# Reading a nanobody interface against an HPt domain

The target was an HPt (histidine phosphotransfer) domain-containing protein from Alphaproteobacteria. The site was a largely helical surface with exposed hydrophobic side chains and charged neighbours.

Target sequence: MISWRCREDSMMLELQDLVQRLEATGRQILETPTQLDLHRDLLQLIHQISVLARAPDLPLFLRSGAKDIETSAVRVARTLEAPASPDLAEIVREMQASLEALRSAIERGRA

Starting nanobody: QVQLQESGGGLVQAGGSLRLSCAASGNTFSGKLMGWYRQAPGKEREFVAAISSDGETEYADSVKGRFTISRDNAKNTVYLQMNSLKPEDTAVYYCASGLFEYWGQGTQVTVSS

In silico complex, binder last:
Amino acid sequence: MISWRCREDSMMLELQDLVQRLEATGRQILETPTQLDLHRDLLQLIHQISVLARAPDLPLFLRSGAKDIETSAVRVARTLEAPASPDLAEIVREMQASLEALRSAIERGRA
Amino acid sequence: QVQLQESGGGLVQAGGSLRLSCAASGNTFSGKLMGWYRQAPGKEREFVAAISSDGETEYADSVKGRFTISRDNAKNTVYLQMNSLKPEDTAVYYCASGLFEYWGQGTQVTVSS
Repeated sequence: MISWRCREDSMMLELQDLVQRLEATGRQILETPTQLDLHRDLLQLIHQISVLARAPDLPLFLRSGAKDIETSAVRVARTLEAPASPDLAEIVREMQASLEALRSAIERGRA
Repeated sequence: QVQLQESGGGLVQAGGSLRLSCAASGNTFSGKLMGWYRQAPGKEREFVAAISSDGETEYADSVKGRFTISRDNAKNTVYLQMNSLKPEDTAVYYCASGLFEYWGQGTQVTVSS
């Protein structure tokens, strides 16, 4: 059987780390959206998740989850360019939902 | 809330073909990865095929070249075309959506020698 866990060592750990860091960044944005470095930190994380979203060695369901996160994080980054936007909190919560969906799927797949 | 409904299973001779369908609600289909899994008696459920929202596909090695997954976004439906069926393809086939959030009830496929 081909397991979606064949490359779990470094790529899975990297994906889990990115999910955790994006979750933390999302919380920081909700708490203090004008905090310095949040936009830069988010763009850095978007780049890293975008690489995993396109990694052929990562199983399709994980790449699909990473693509959903990338899409929602890009929306947050765009909204942060104008942090007075009334939609910022809602857009951040959409990113948080995509992160929770992938986190839960990783846990279910390990079962 | 609507789940996933599989259809198209049945009894078929080895070498034959079947087409499975999975009808989904918009909230379980739109923008979501869709997949087919199967479980034979006494065995663990195994991956068969998946299709992303933008049409990228992945197949288990055991079915590559014989099975084709496709989707019709207008009908909220995913399909599994199964050609050159073998007795070892006998299983209950399940449709799943998203990242394992929703599962269908399954449809039986039996391939006789």

Nothing was assayed; all structures and effects on binding were computed. Numbering runs sequentially along each chain, without an antibody scheme.

Initially, binder L33 in CDR1 rested against target L60, F61 and S64. In CDR2, E56 and E58 met target L60, while D54 and E56 paired with target K67 and R63, respectively. CDR3 brought L99 and F100 against target F61. Each mutant carried swaps in the binder and was compared with the parent, the best design so far.

## 1. A50I + E56Y

Of the parent and A50I + E56Y, the parent was predicted to bind far better. In CDR2, A50 had grazed target L60, while E56 lay against it and formed a salt bridge with target R63. Tyrosine lacks the charge for that bridge, but the mutant could not be placed reliably, leaving its contacts unknown.

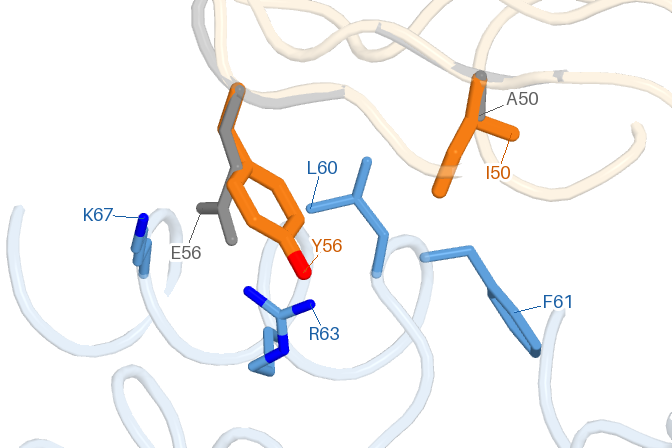
A50I + E56Y overlaid on the parent's pose near target L60, F61, R63 and K67, with old side chains gray, new ones orange and target residues blue. The close-ups each come from a single predicted structure, whose polar contacts are dashed; the description keeps to bonds found in a majority of the models.

## 2. S53G + E101R

Relative to the parent, S53G + E101R was predicted to bind better, and it became the new parent. CDR2 position 53 made no lasting contact either way. In CDR3, E101 had only skimmed target A101 and R108; arginine formed a salt bridge with target E94, hydrogen-bonded to S98 and lay along A97 and A101.

Binder K32 also gained a bridge to target D68, and binder F47 and A50 settled against target F61, although binder E58 and L99 lost hydrogen bonds. Arginine's reach and charge offered a plausible explanation, but neither swap was tested alone.

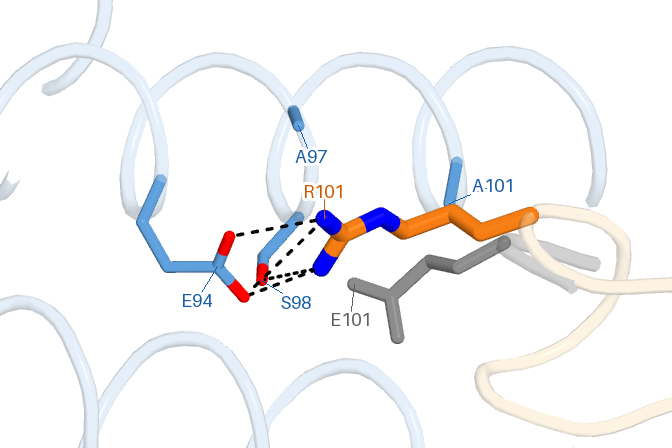
E101R beside target E94, A97, S98 and A101, with the old binder overlaid on the new pose.

## 3. G31E + E56Q

G31E + E56Q weakened predicted affinity. CDR1 position 31 went from no stable contact to brushing target T71. Q56 exchanged the salt bridge with target R63 for a hydrogen bond and left L60, while binder F100 lost target R108. Neutralizing position 56 may have been the cost.

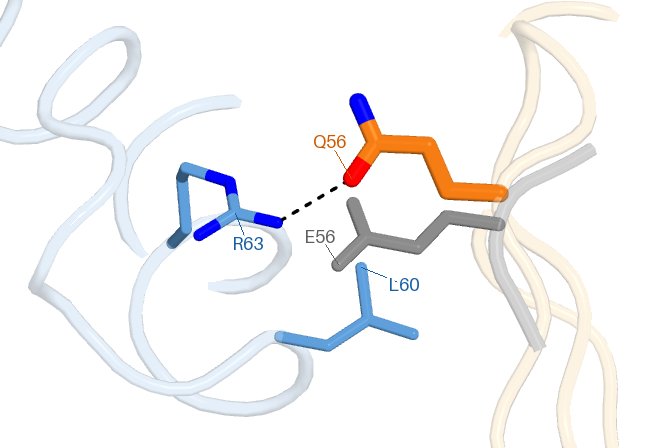
E56Q beside target L60 and R63.

## 4. F100G + R101Q

All told, F100G + R101Q bound more weakly in the prediction. Glycine gave up F100's contacts with target A105 and R108. Glutamine lost arginine's hold around target E94 and only grazed D68 and A101. Either CDR3 swap could have been responsible.

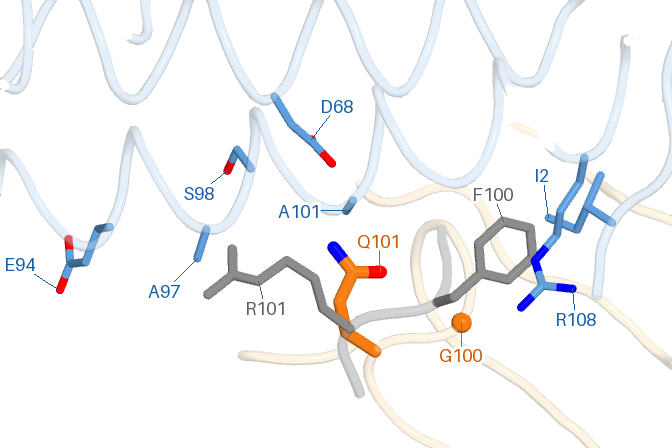
F100G + R101Q amid target residues including E94, A101 and R108.

## 5. R101Q

Between the parent and R101Q, the predicted advantage lay with the parent. Glutamine kept target A101 but lost E94, A97 and S98. This lone swap showed that arginine mattered, probably because a shorter, neutral side chain could not replace its salt bridge.

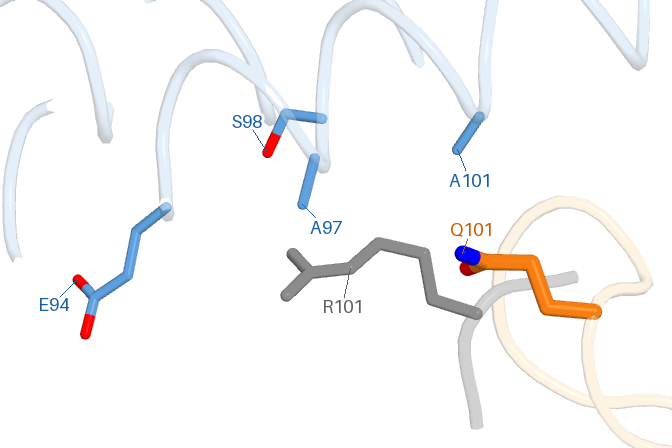
R101Q beside target E94, A97, S98 and A101.

## 6. E56I + L99D

Against the parent, E56I + L99D was expected to bind worse. I56 retained target L60 but lost R63. L99 had nestled among target F61, G65, A101 and L102; aspartate kept only A101 and added a backbone hydrogen bond to S104. The binder shifted, losing its F47 and A50 contacts with target F61 and its bridge to target E94. Both swaps plausibly mismatched their surroundings.

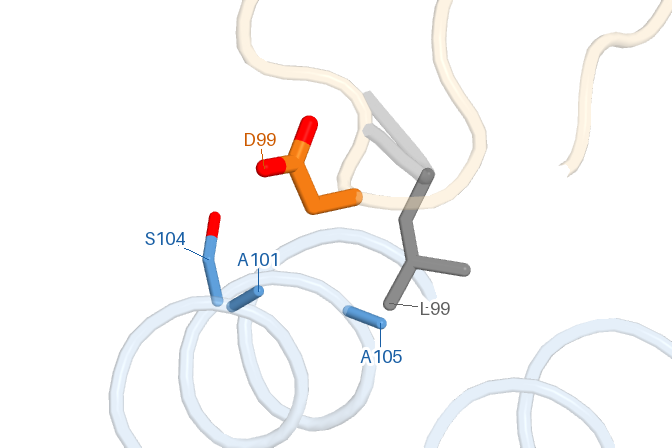
L99D near target A101, S104 and A105, with the old binder overlaid on the new pose.

## 7. G31I + T57I

G31I + T57I lowered computed affinity. Position 31 still had no lasting contact, and CDR2 position 57 still just brushed target L60. Yet the binder moved, pulling F47 and A50 off target F61 and breaking the bridge to target E94. Local contacts did not explain the movement.

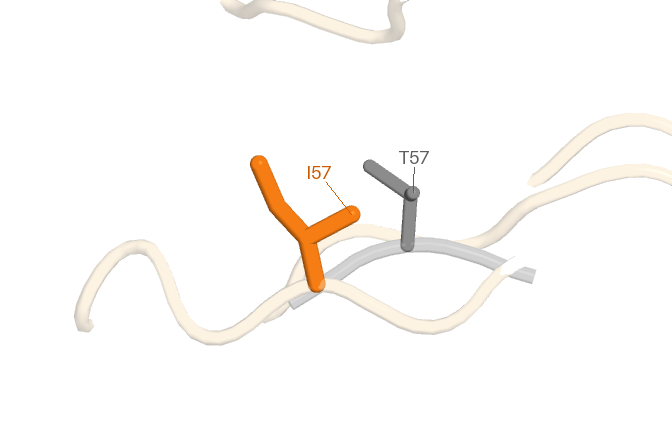
T57I, with no target residue close enough to draw.

## 8. S30G + G53R

Overall, S30G + G53R was modelled as binding more weakly. CDR1 position 30 stayed unengaged, while R53 newly grazed target K67 and T71. Arginine near lysine could be repulsive, but such faint contact left the cause unclear.

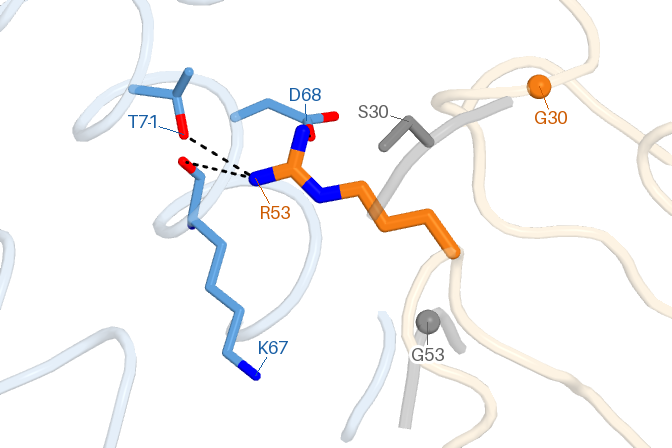
S30G + G53R with target K67, D68 and T71.

## 9. G55L

Of the parent and G55L, the mutant was the better predicted binder and was carried forward. Neither residue at this CDR2 position steadily touched the target, so contacts did not explain the gain. Leucine might have restricted the loop's flexibility.

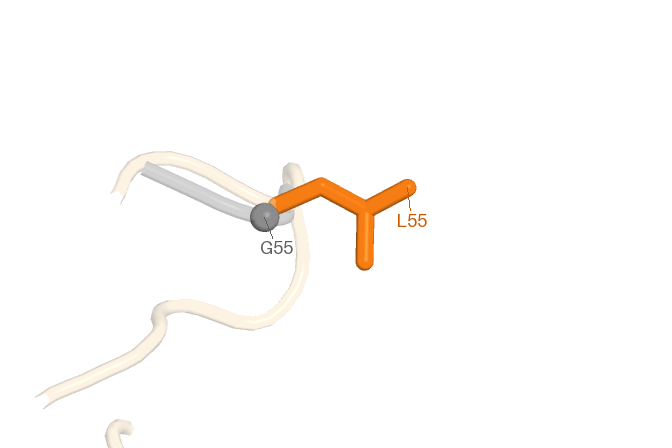
G55L, with no target residue close enough to draw.

## 10. E56Y + L99T

Relative to the parent, E56Y + L99T was predicted to bind far worse. Tyrosine removed the charge facing target R63, and threonine put a smaller, more polar group where leucine had met target F61 and L102. No dependable pose emerged to separate their effects.

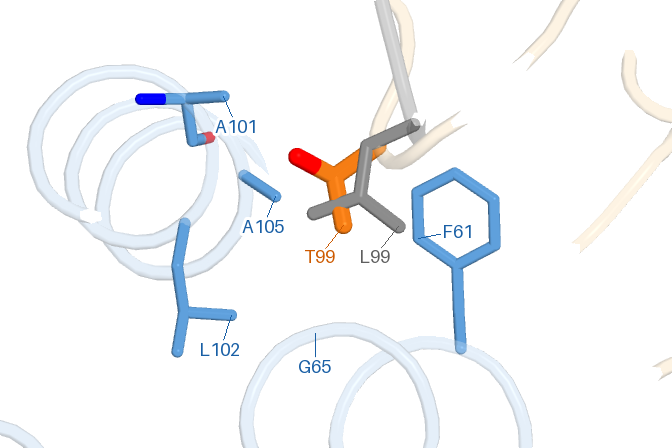
L99T with target F61, G65, A101, L102 and A105.

## 11. R101P

R101P sharply weakened predicted affinity. Proline retained none of arginine's contacts with target E94, A97, S98 and A101, and binder F100 left target A105. Besides removing the charge, proline may have constrained CDR3 unfavorably.

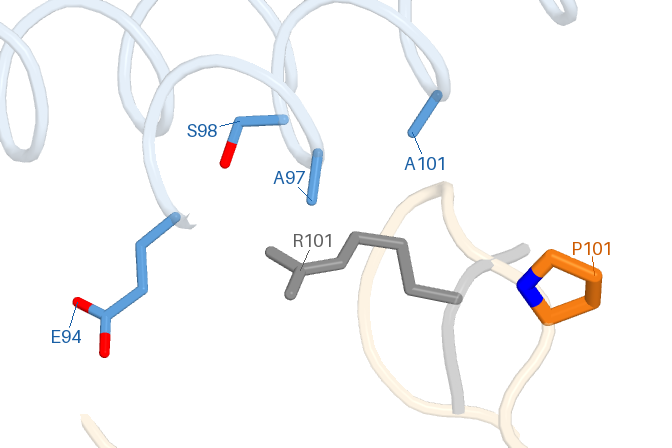
R101P with target E94, A97, S98 and A101.

## 12. F100G + Y102H

On balance, F100G + Y102H was predicted to bind more strongly, and it became the parent. Glycine surrendered target A105 and R108, and histidine dropped tyrosine's faint contact with target E94. Binder L99 gained target S64, while R101 lost its hydrogen bond to target S98.

A more flexible CDR3 might have seated leucine better, though neither swap could be credited alone. The F100 ring was evidently dispensable here.

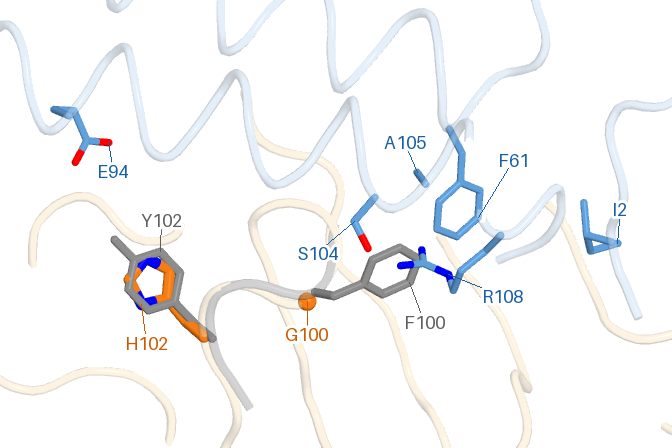
F100G + Y102H amid target residues including E94, A105 and R108.

## 13. E56Y + E58S

Between the parent and E56Y + E58S, the prediction strongly favored the parent. Both CDR2 glutamates had lain against target L60, with E56 also pairing with R63. As with the earlier E56Y mutants, no trustworthy pose was found, leaving serine's contribution unresolved.

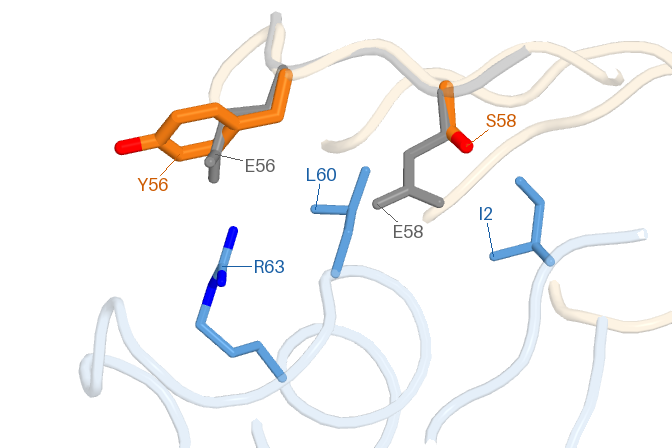
E56Y + E58S overlaid on the parent's pose near target I2, L60 and R63.

## 14. L33I + S52L

Compared with the parent, L33I + S52L was expected to bind much worse. I33 retained target L60, F61 and S64, and CDR2 position 52 went from brushing L60 and S64 to resting against them. Binder L99, however, lost target S64. Crowding was a possible cause; added contact did not guarantee a better fit.

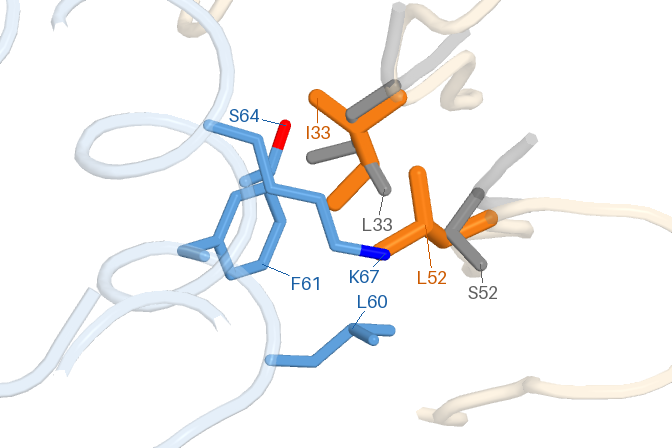
L33I + S52L beside target L60, F61, S64 and K67.

## 15. Y59W + L99D

Y59W + L99D greatly reduced computed affinity. Tryptophan lost CDR2 Y59's light touch on target I2. Aspartate abandoned leucine's contacts with target S64, G65 and L102 and sat near target D68. Lost packing and like-charge repulsion probably contributed.

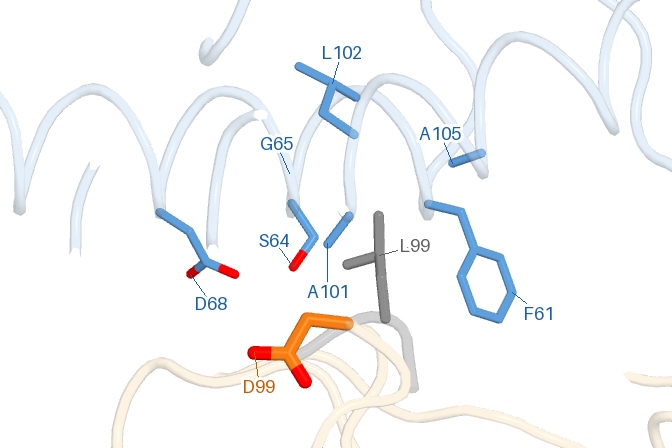
L99D amid target residues including S64, G65, D68 and L102.

## 16. E56G

All told, E56G was predicted to bind far more weakly. Glycine removed the side chain that met target L60 and R63, and the binder could no longer be placed reliably. This lone swap supported a need for glutamate's reach and charge, though added backbone flexibility might also have mattered.

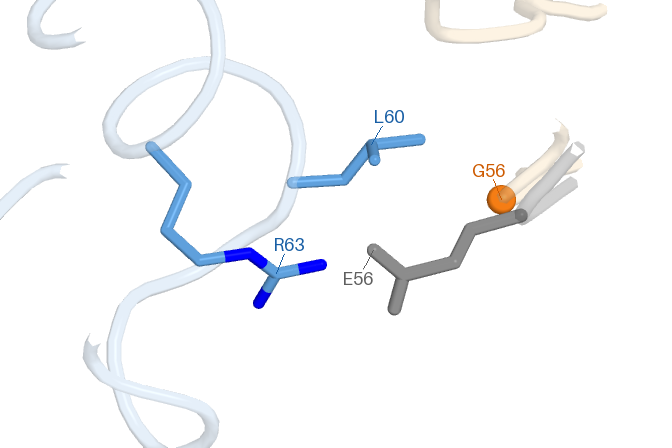
E56G with target L60 and R63.

## 17. K32F + L99F

Of the parent and K32F + L99F, the parent was by far the better predicted binder. F32 could not preserve CDR1's salt bridge with target D68, and F99 may have been too bulky for the space beside target S64, G65 and L102. Without a credible pose, both explanations remained tentative.

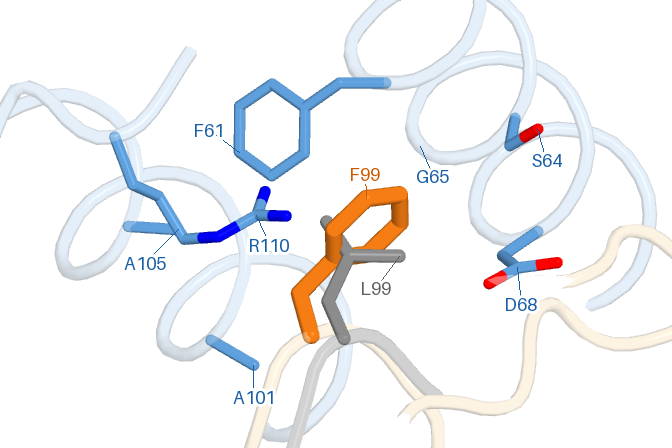
L99F amid target residues including F61, S64, G65 and D68.

## 18. L33P + R101S

Relative to the parent, L33P + R101S was modelled as binding much worse. P33 kept target F61 and S64 but lost L60; S101 lost target E94, A97 and A101, merely grazing R108. The binder shifted, and its Y37, S52 and E58 gained target F61, L60 and P59, respectively. These apparently could not offset the losses, which included the bridge to target D68 and binder F47 and L99 contacts.

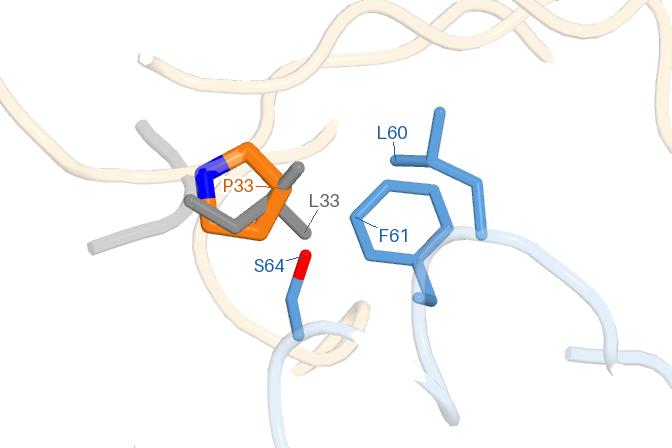
L33P beside target L60, F61 and S64.

## 19. K32N + R101T

K32N + R101T severely weakened predicted affinity. The short, neutral replacements lost the bridges to target D68 and E94, with T101 only skimming target A101. The binder shifted and its L99 left target S64 and G65, suggesting that the charge pairs had helped position it.

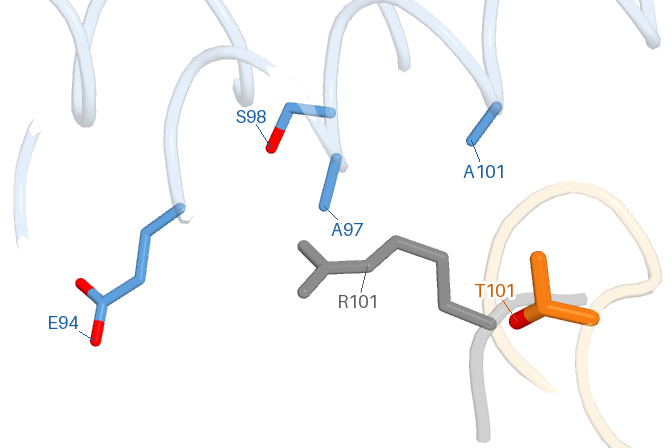
R101T with target E94, A97, S98 and A101.

## What the predictions favor

The best design was mutant 12, carrying S53G + G55L + F100G + E101R + Y102H. It had a confidently modelled interface and was predicted to bind far better than the start.

Final sequence: QVQLQESGGGLVQAGGSLRLSCAASGNTFSGKLMGWYRQAPGKEREFVAAISGDLETEYADSVKGRFTISRDNAKNTVYLQMNSLKPEDTAVYYCASGLGRHWGQGTQVTVSS

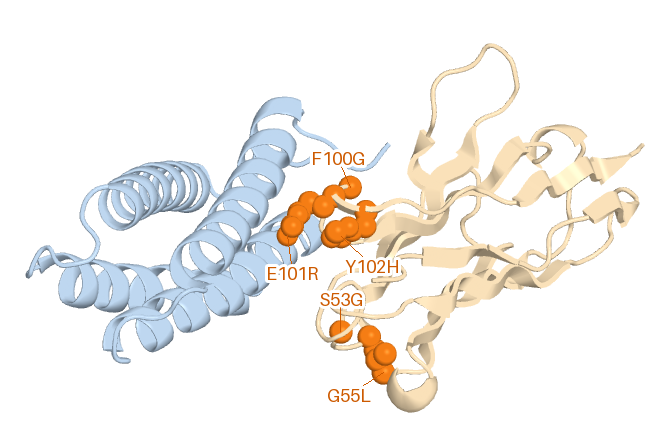
The final complex, with the target pale blue, the binder pale orange and side chains differing from the start as orange spheres.

The predictions favor a snug hydrophobic core: binder L33 against target L60, F61 and S64, A50 against target F61, and L99 against target S64, G65 and L102. Framework F47 extends it across target I2, F61 and A111, with binder Y37 also meeting A111 and E58 meeting target L60.

Around that core, they favor long, complementary charges: binder E56 for target R63, R101 for target E94, and K32 for target D68. Lone swaps supported E56 and R101; the evidence for K32, L33 and L99 came from paired swaps. Binder L55 helped without a steady contact, and position 100 needed no ring alongside H102.

The predictions argue against neutralizing those charges and, more tentatively, against acidic, small polar or aromatic residues at binder 99, or extra bulk at 52.